Reading an antibody interface, mutation by mutation

A phenylalanine on one of the target's helices offers a binder a broad, oily ring to lean on. The target is an ABM domain-containing protein from bdelloid rotifers, and the site also takes in polar helical residues, a strand and a proline-containing loop. The binder is an antibody Fv, with VH and VL each numbered sequentially. All structures and outcomes here come from computation, not from experiment.

Target sequence: MSSSTVVVVAHVYCRADQMENILSVLRTLTAATRTEPGCIKYDLHQDLSDEKHLTFIEEWENEEALKLHFRTEHFKHGNEQIQAASAKPVEIFKYKKLL

Starting binder: VH: QVQLPESGPRLVKPSETLSLTCSVSGESISSDNYLWTWIRQHPGKGLEWIGNIDSSGSTNYSPSLKTRLTISIDTSKNQFYLRLNSATAADTAVYYCARVYSNDIGRGNYRFDDNVWGQGTTVTVSS VL: DIVMTQSPLSLPVTPGEPASISCRSSQSVKNEFSNTTLDWYLQKPGQSPQLLIYLVKFRASGVPDRFSGSGSGTYFTLKISRVEAEDVGVYYCMQSAHKTFTFGQGTKVEIK

Backbone model:
Amino acid sequence: MSSSTVVVVAHVYCRADQMENILSVLRTLTAATRTEPGCIKYDLHQDLSDEKHLTFIEEWENEEALKLHFRTEHFKHGNEQIQAASAKPVEIFKYKKLL
Amino acid sequence: QVQLPESGPRLVKPSETLSLTCSVSGESISSDNYLWTWIRQHPGKGLEWIGNIDSSGSTNYSPSLKTRLTISIDTSKNQFYLRLNSATAADTAVYYCARVYSNDIGRGNYRFDDNVWGQGTTVTVSS
Amino acid sequence: DIVMTQSPLSLPVTPGEPASISCRSSQSVKNEFSNTTLDWYLQKPGQSPQLLIYLVKFRASGVPDRFSGSGSGTYFTLKISRVEAEDVGVYYCMQSAHKTFTFGQGTKVEIK
Repeated sequence: MSSSTVVVVAHVYCRADQMENILSVLRTLTAATRTEPGCIKYDLHQDLSDEKHLTFIEEWENEEALKLHFRTEHFKHGNEQIQAASAKPVEIFKYKKLL
Repeated sequence: QVQLPESGPRLVKPSETLSLTCSVSGESISSDNYLWTWIRQHPGKGLEWIGNIDSSGSTNYSPSLKTRLTISIDTSKNQFYLRLNSATAADTAVYYCARVYSNDIGRGNYRFDDNVWGQGTTVTVSS
Repeated sequence: DIVMTQSPLSLPVTPGEPASISCRSSQSVKNEFSNTTLDWYLQKPGQSPQLLIYLVKFRASGVPDRFSGSGSGTYFTLKISRVEAEDVGVYYCMQSAHKTFTFGQGTKVEIK
């Protein structure tokens, strides 16, 4: 059923002094993103071995839904704030769900 | 190691077409991750972007050169090409080919790779 | 068309001292993802350009921490906290925000 979906893993590497700020930004981003057509899953996780390493695990109906997501105002604004609060650039990977 | 040697005539007469070839070795130009790029540097001046082409043949051109410029690609030969029509003395420069990383998902930041530039070829446009 | 304007164009420096180079764009260099696509390259004598800083402030792999980038809007700065002899060359800012690429004029850094 989901073999045509796109899974995204996005890693955010927060600066130590920006954790409270970045979590606030990501909460707002998550709420808005979950309302988008084609957003199946948009969940933020914290690395148990590195509290400053946060990871989105996302699922989108297709590539087009993901492309539209990157052009939303909430993504653009969130992305600016994430860049400002990050120790290194966000890493984003796309996957085809195999199982 | 990826290498991008440039080749073509080093002397071009005014009004003729400046034609260069970039031969890519060490990797396939059919990858969707890159823009294959022409850059030039005029005597005593800085770098100027000319244009680029992806593996599908889609191009972007410098607005100042667009009306005279054709960039093309032959994936079977692992080569891409520059044609600049109606050459003038102002086109005298060192011409480089380079690889630009273009698959920066969600960020769209295009970056030149340190070790993936040609050595440069000097083209003189003169009578 | 975006114009990128660097200052100064020539920067003689004494080893161990700081150096600063500015870059101003004629318009926004934010791309469609709202990333500020302002990068810094160094072209050492006889070499191809190498990436120093990307997205305004992130150091490329292997770049010493004496290099830092900052800025916002249309004004950006590259700083070298303590210049070393190996830092000579021509520094370029570059934008890639609008499917075109524009380099600044270059700043020639040399030891005096």

At the start, VH reaches the target's F70 through CDR-H3, while VL lays CDR-L1 against the helix bearing the target's N79 and CDR-L2 against the loop around its P89. Each variant is compared with the baseline, the best design so far.

Which way does VL N35S+F58L shift affinity? N35, in CDR-L1, hydrogen-bonds to the target's N79, and F58, in CDR-L2, lies against its Q83, A87, K88 and P89. Predicted affinity drops sharply, and the baseline stays. The variant has no reliable modelled position on the target. Serine shortens a polar side chain and leucine replaces a flat ring, so either could be responsible.

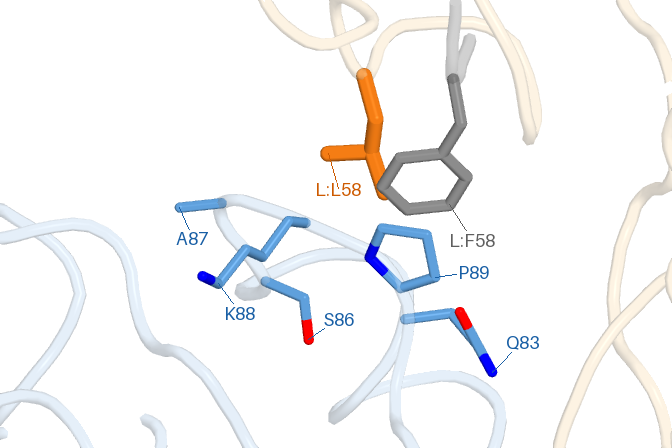
VL F58L beside target Q83 and S86 to P89, with the old side chain gray, the new one orange and target residues blue. Throughout, dashed lines are the polar contacts of just the one model drawn; the text counts only contacts that most of the models share.

Could VH G106I + VL K30H give a tighter hold? G106, in CDR-H3, only grazes the target's F70, while K30, in CDR-L1, forms a salt bridge with its E80. No, the predicted hold is looser, and the pair is dropped. The placement becomes uncertain. Mostly uncharged histidine is a poor partner for glutamate, and isoleucine may crowd or stiffen the loop.

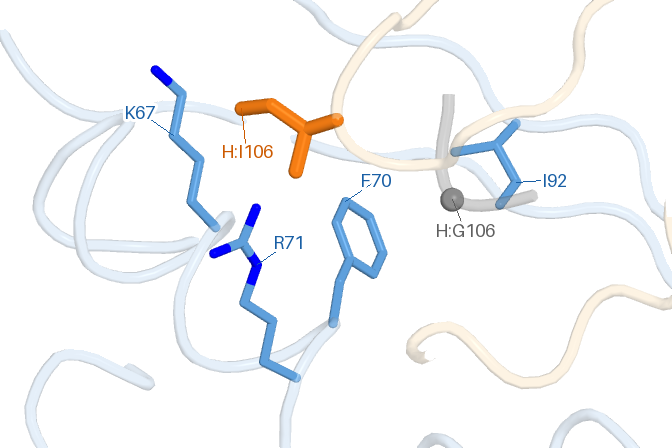
VH G106I, laid onto the earlier pose, near target K67, F70, R71 and I92.

Is VL N35G, which removes the side chain bonded to the target's N79, harmful or helpful? It is predicted to be harmful and is not kept. No dependable complex emerges. Because this mutation stands alone, it suggests that the position benefits from a side chain, whether to meet the helix or to steady CDR-L1.

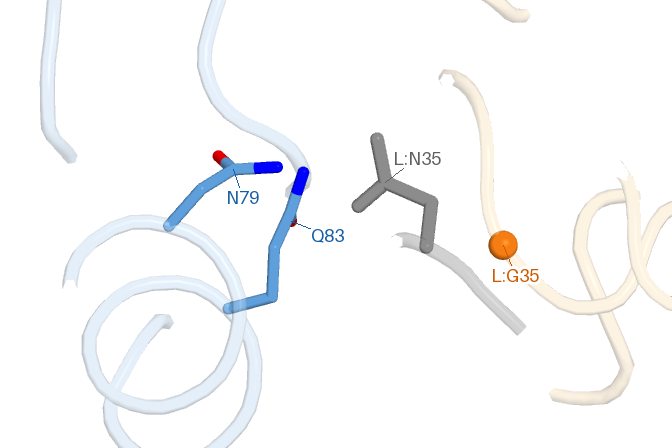
VL N35G with target N79 and Q83.

What does VL N35H+F58S do to binding strength? Again the old residues are the partner of the target's N79 and the ring over its Q83 and A87 to P89. Computed strength falls steeply, so the baseline stands. The fit is too uncertain to read contacts from. Serine offers little of the ring's nonpolar surface, and histidine may sit awkwardly against the helix.

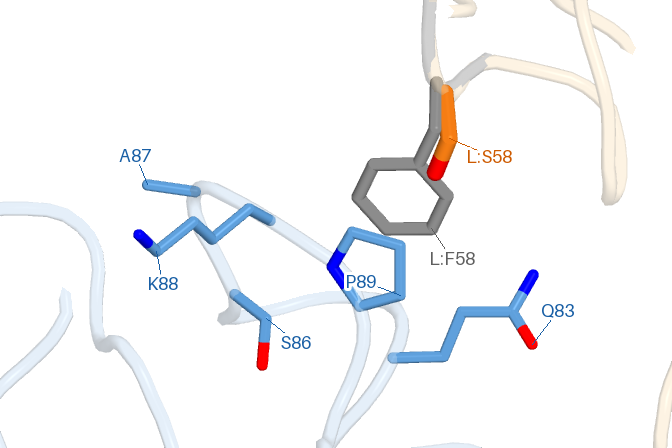
VL F58S, laid onto the earlier pose, beside target Q83 and S86 to P89.

Does VH R107Y+G108M reduce binding? In CDR-H3, R107 just brushes the target's V90, and G108 has no lasting contact. No, predicted binding increases, and both mutations enter the baseline. Y107 makes no consistent contact in this model, and M108 only skims the target's V90 and I92, so the contacts explain little. A less charged, more hydrophobic loop may simply suit this nonpolar patch.

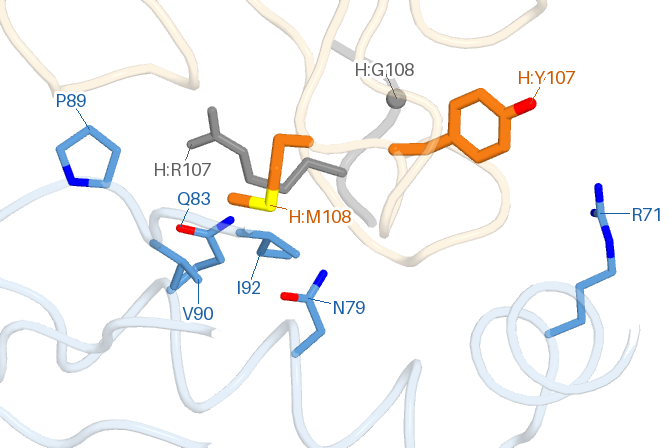
VH R107Y+G108M with target N79, V90, I92 and their neighbours.

In which direction does VH I105L + VL F58L move affinity? I105, in CDR-H3, rests on the target's F70, I92 and K94, and F58 now rests on its K88 and P89. Affinity is expected to fall a long way, and neither mutation is retained. The model finds no convincing placement. Both replacements are hydrophobic, which suggests that shape matters at one or both positions.

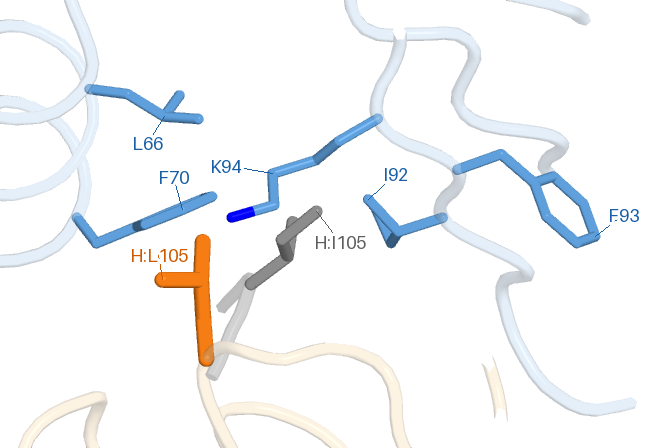
VH I105L among target L66, F70, I92, F93 and K94.

Could VL S34G tighten the hold? This CDR-L1 serine sits against the target's K76 and E80. Yes, the modelled hold is tighter, and G34 joins the baseline. The glycine makes only glancing contact with the target's K76, N79 and E80. With no new bond to account for the gain, a plausible reading is that the loop settles more comfortably without a side chain here.

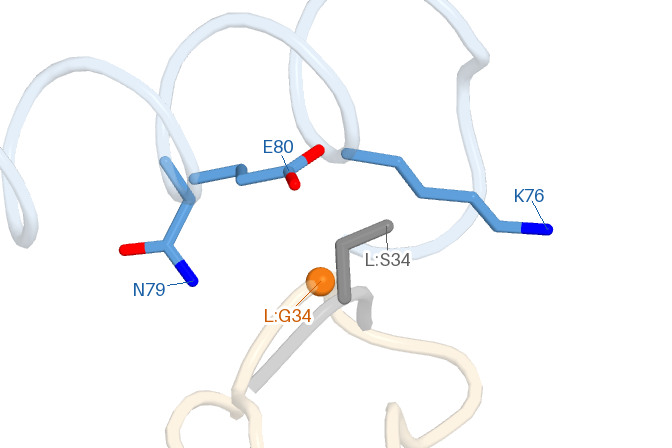
VL S34G facing target K76, N79 and E80.

Does VL N35H+F58E harm or help the complex? N35 still bonds to the target's N79, and F58 covers its A87, K88 and P89. The prediction is severe harm, leaving the baseline unchanged. No trustworthy arrangement appears. Glutamate might seem a match for the target's K88, but a charge is probably a poor substitute for a ring lying along the loop. The histidine may share the blame.

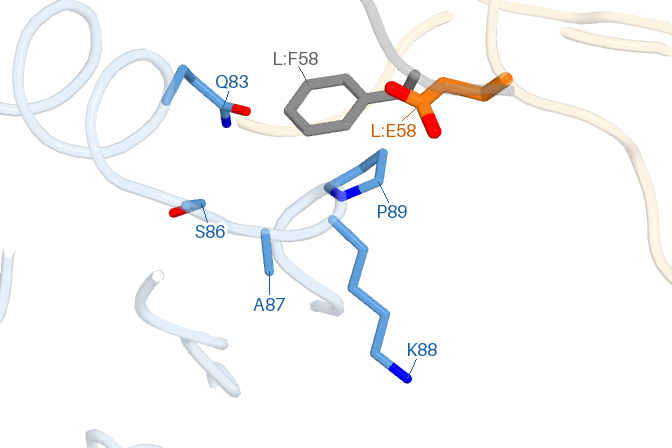
VL F58E beside target Q83 and S86 to P89.

How does VH I105T + VL G34K affect binding strength? I105 leans on the target's F70, I92 and K94, while G34 lightly meets its K76, N79 and E80. Predicted strength decreases greatly, and the variant is set aside. T105 keeps the target's F70 and I92 but loses K94, and K34 presses against its K76 and E80. VL K57 also loses its hydrogen bonds to the backbone of target Q83 and A84. Threonine brings polarity to an oily patch, and lysine adds bulk beside a like charge; both may contribute.

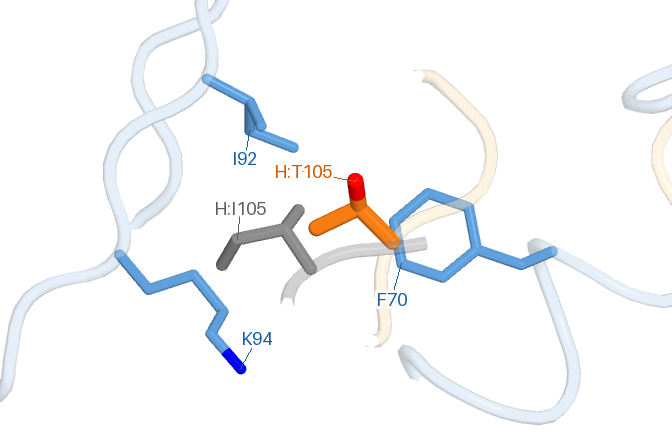
VH I105T with target F70, I92 and K94.

Does VL F33W+Y54N weaken binding? F33, in CDR-L1, contacts the target's F70 and R71 and makes a backbone hydrogen bond with its N79; the framework residue Y54 rests on its P89. Yes, binding is predicted to weaken, so the baseline remains. W33 keeps the bond and the target's F70 while trading R71 for F75. N54 hardly reaches the target's P89, though VL F58 picks up its S86. The larger ring may fit less well, or asparagine may be too polar beside proline.

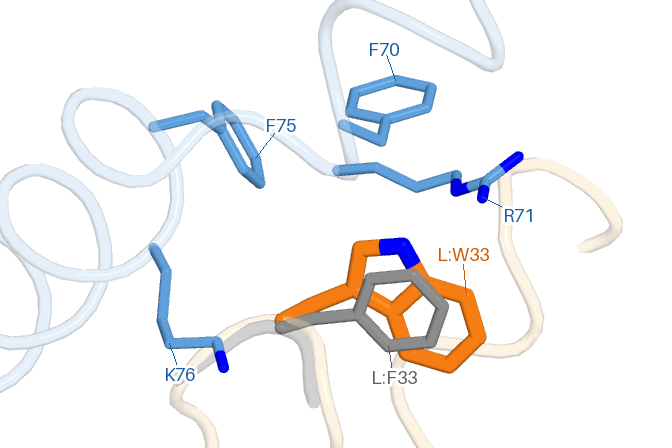
VL F33W near target F70, R71, F75 and K76.

Where does VL E32D+F58D send affinity? E32, in CDR-L1, forms a salt bridge with the target's R71, and F58 lies on its A87 to P89. Computed affinity goes far down, and the pair is discarded. The binder has no well-defined position. Aspartate keeps the charge at VL 32 with less reach, while at VL 58 it puts a charge in place of a nonpolar ring, probably the greater disruption.

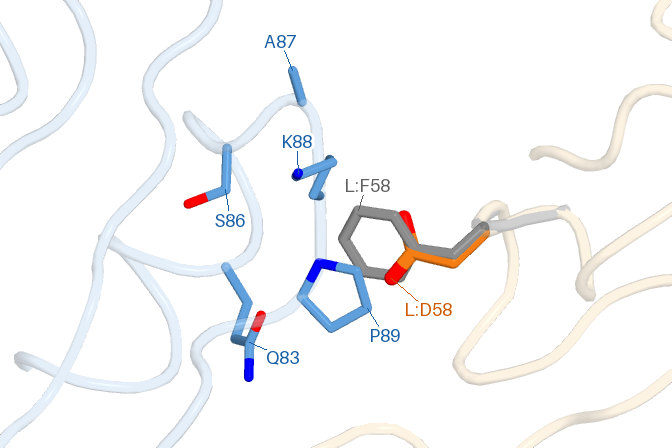
VL F58D, laid onto the earlier pose, beside target Q83 and S86 to P89.

Might VL N35L+Y54I grip the target more tightly? N35 supplies the hydrogen bond to the target's N79, and Y54 leans on its P89. Yes, the predicted grip is tighter, and this becomes the baseline. L35 nestles against the target's N79 and Q83, while I54 only grazes its P89. VL T36 and L55 gain backbone hydrogen bonds with target Q83, and VL F58 adds contact with target S86. Close packing can apparently replace the asparagine's bond, since even polar side chains offer carbon to lean on, but the two mutations share the credit.

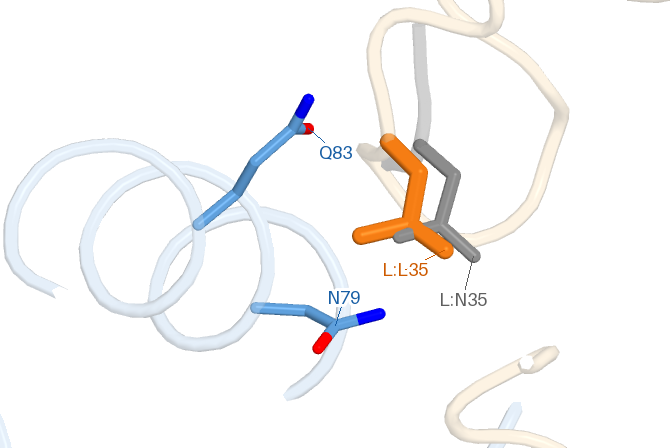
VL N35L against target N79 and Q83.

Is VH D113I, at a CDR-H3 position with no regular target contact, helpful or harmful? Neither: it is predicted to be roughly neutral and is not adopted. The isoleucine also stays clear of the target, which probably explains the indifference. VH Y107, which touches the target's N79 in the current baseline, loses that contact at no evident cost.

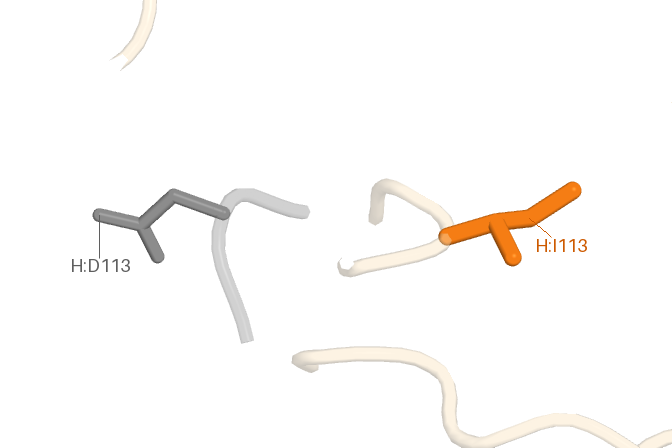
VH D113I, with the old binder laid onto the new pose and no target residue close enough to draw.

What is the impact of VH N109K + VL N31G? Neither the CDR-H3 asparagine nor the CDR-L1 one holds a steady contact with the target. Modelled binding strength decreases, and the baseline is kept. The new residues make no lasting contacts either; VL I54 gains the target's P89, and VH Y107 loses its N79. That same loss was tolerated in the previous variant, so the contacts give no clear explanation. Loop shape may be involved.

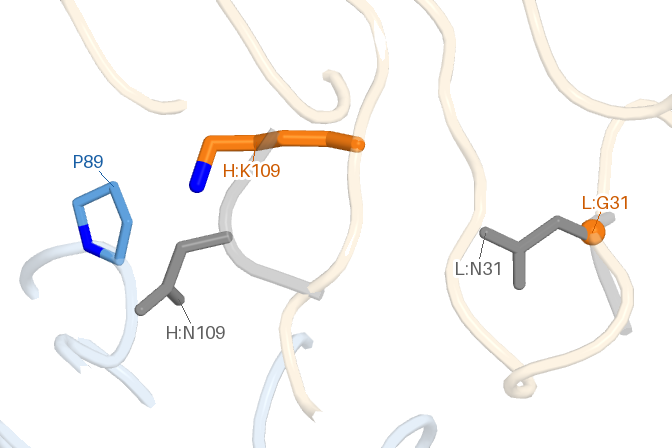
VH N109K + VL N31G near target P89, with the old binder laid onto the new pose.

Does VH G106S+Y107R reduce binding? G106 brushes the target's F70 and N79, and Y107 now lies against its F75, N79, V90 and I92. No, predicted binding holds about level, and the baseline carries on. S106 skims the target's I92, R107 has no persistent contact, and VL K57 loses its bond to the backbone of target S86. However, VH M108 now meets the target's F70 and F75, and VL F58 gains its Q83. The methionine may be standing in for the tyrosine.

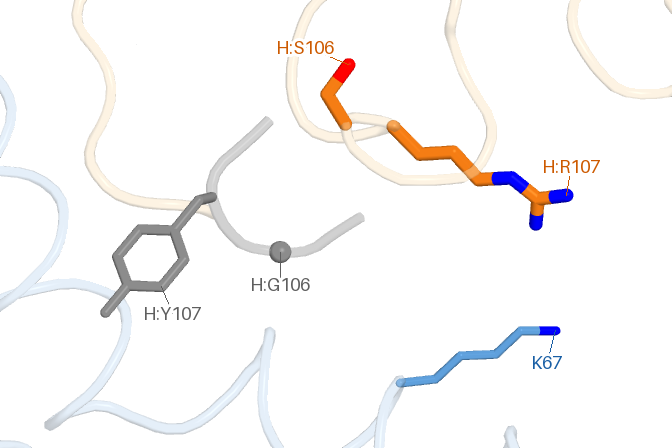
VH G106S+Y107R near target K67, with the old binder laid onto the new pose.

Which way does affinity go with VH Y107S + VL F58H? Y107 covers the target's F75, N79, V90 and I92, and F58 spans its S86 to P89. Predicted affinity drops heavily, and the variant is left behind. S107 loses touch with the target, while H58 stays on the loop and hydrogen-bonds to the backbone of target A87. As before, VH M108 meets the target's F70 and F75 and VL K57 loses its S86 bond; VL I54 also gains target P89. Since the previous variant tolerated losing the tyrosine, the more polar ring at VL 58 is the likelier cause.

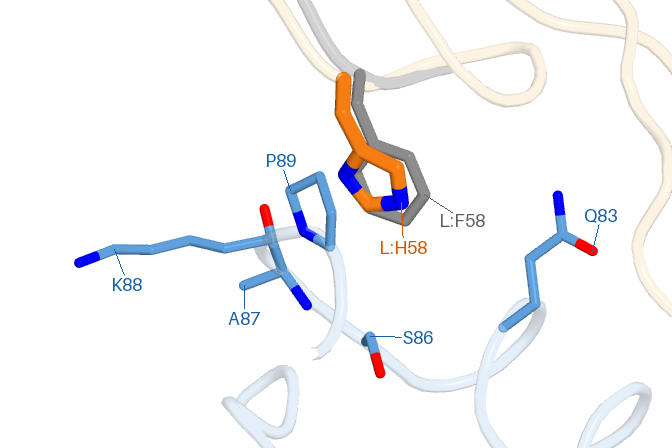
VL F58H beside target Q83 and S86 to P89.

Could VL F33V+F58N strengthen the hold? F33 sits on the target's F70 and F75, with a backbone bond to its N79, and F58 spans its S86 to P89. No, the expected hold is much looser, and the baseline is unchanged. V33 keeps the target's F70 and the bond but loses F75. N58 retains only the target's P89, which VL L55 now touches too. Both smaller side chains cover less surface, the probable source of the loss.

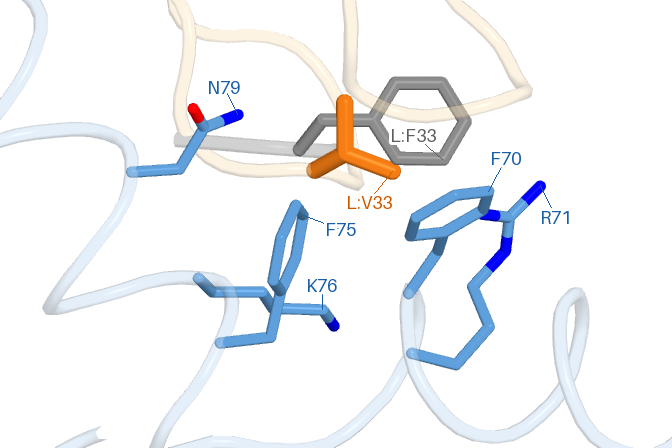
VL F33V near target F70, R71, F75, K76 and N79.

The best design overall carries VH R107Y+G108M and VL S34G+N35L+Y54I. It is predicted to bind far better than the start, with a confidently modelled interface.

Final binder: VH: QVQLPESGPRLVKPSETLSLTCSVSGESISSDNYLWTWIRQHPGKGLEWIGNIDSSGSTNYSPSLKTRLTISIDTSKNQFYLRLNSATAADTAVYYCARVYSNDIGYMNYRFDDNVWGQGTTVTVSS VL: DIVMTQSPLSLPVTPGEPASISCRSSQSVKNEFGLTTLDWYLQKPGQSPQLLIILVKFRASGVPDRFSGSGSGTYFTLKISRVEAEDVGVYYCMQSAHKTFTFGQGTKVEIK

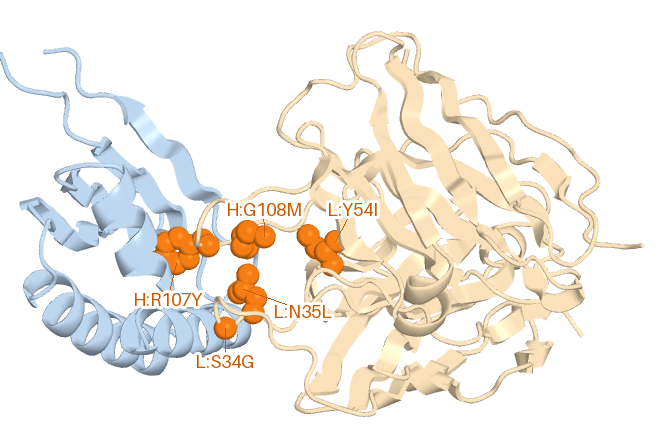
The whole final complex, with the target pale blue, the binder pale orange and side chains that differ from the start as orange spheres.

The predictions favor nonpolar cover for the target's F70, F75, V90 and I92, supplied by VH I105, VL F33 and a large side chain at VH 107 or 108. Along the target's helix, they favor glycine at VL 34, leucine at VL 35 against N79 and Q83 (tested together with VL I54), and a lysine at VL 30 to pair with E80. Backbone-mediated hydrogen bonds from VL F33, T36, L55 and K57 complete the fit, although K57 lies near the like charge of target R15.

Over the target's S86 to P89 loop, the predictions favor phenylalanine at VL 58: every variant replacing it fares far worse, though each also carries a second mutation. They argue against small, polar or charged residues there, against glycine at VL 35, and, more tentatively, against bulk at VL 34 or changing the isoleucine at VH 105.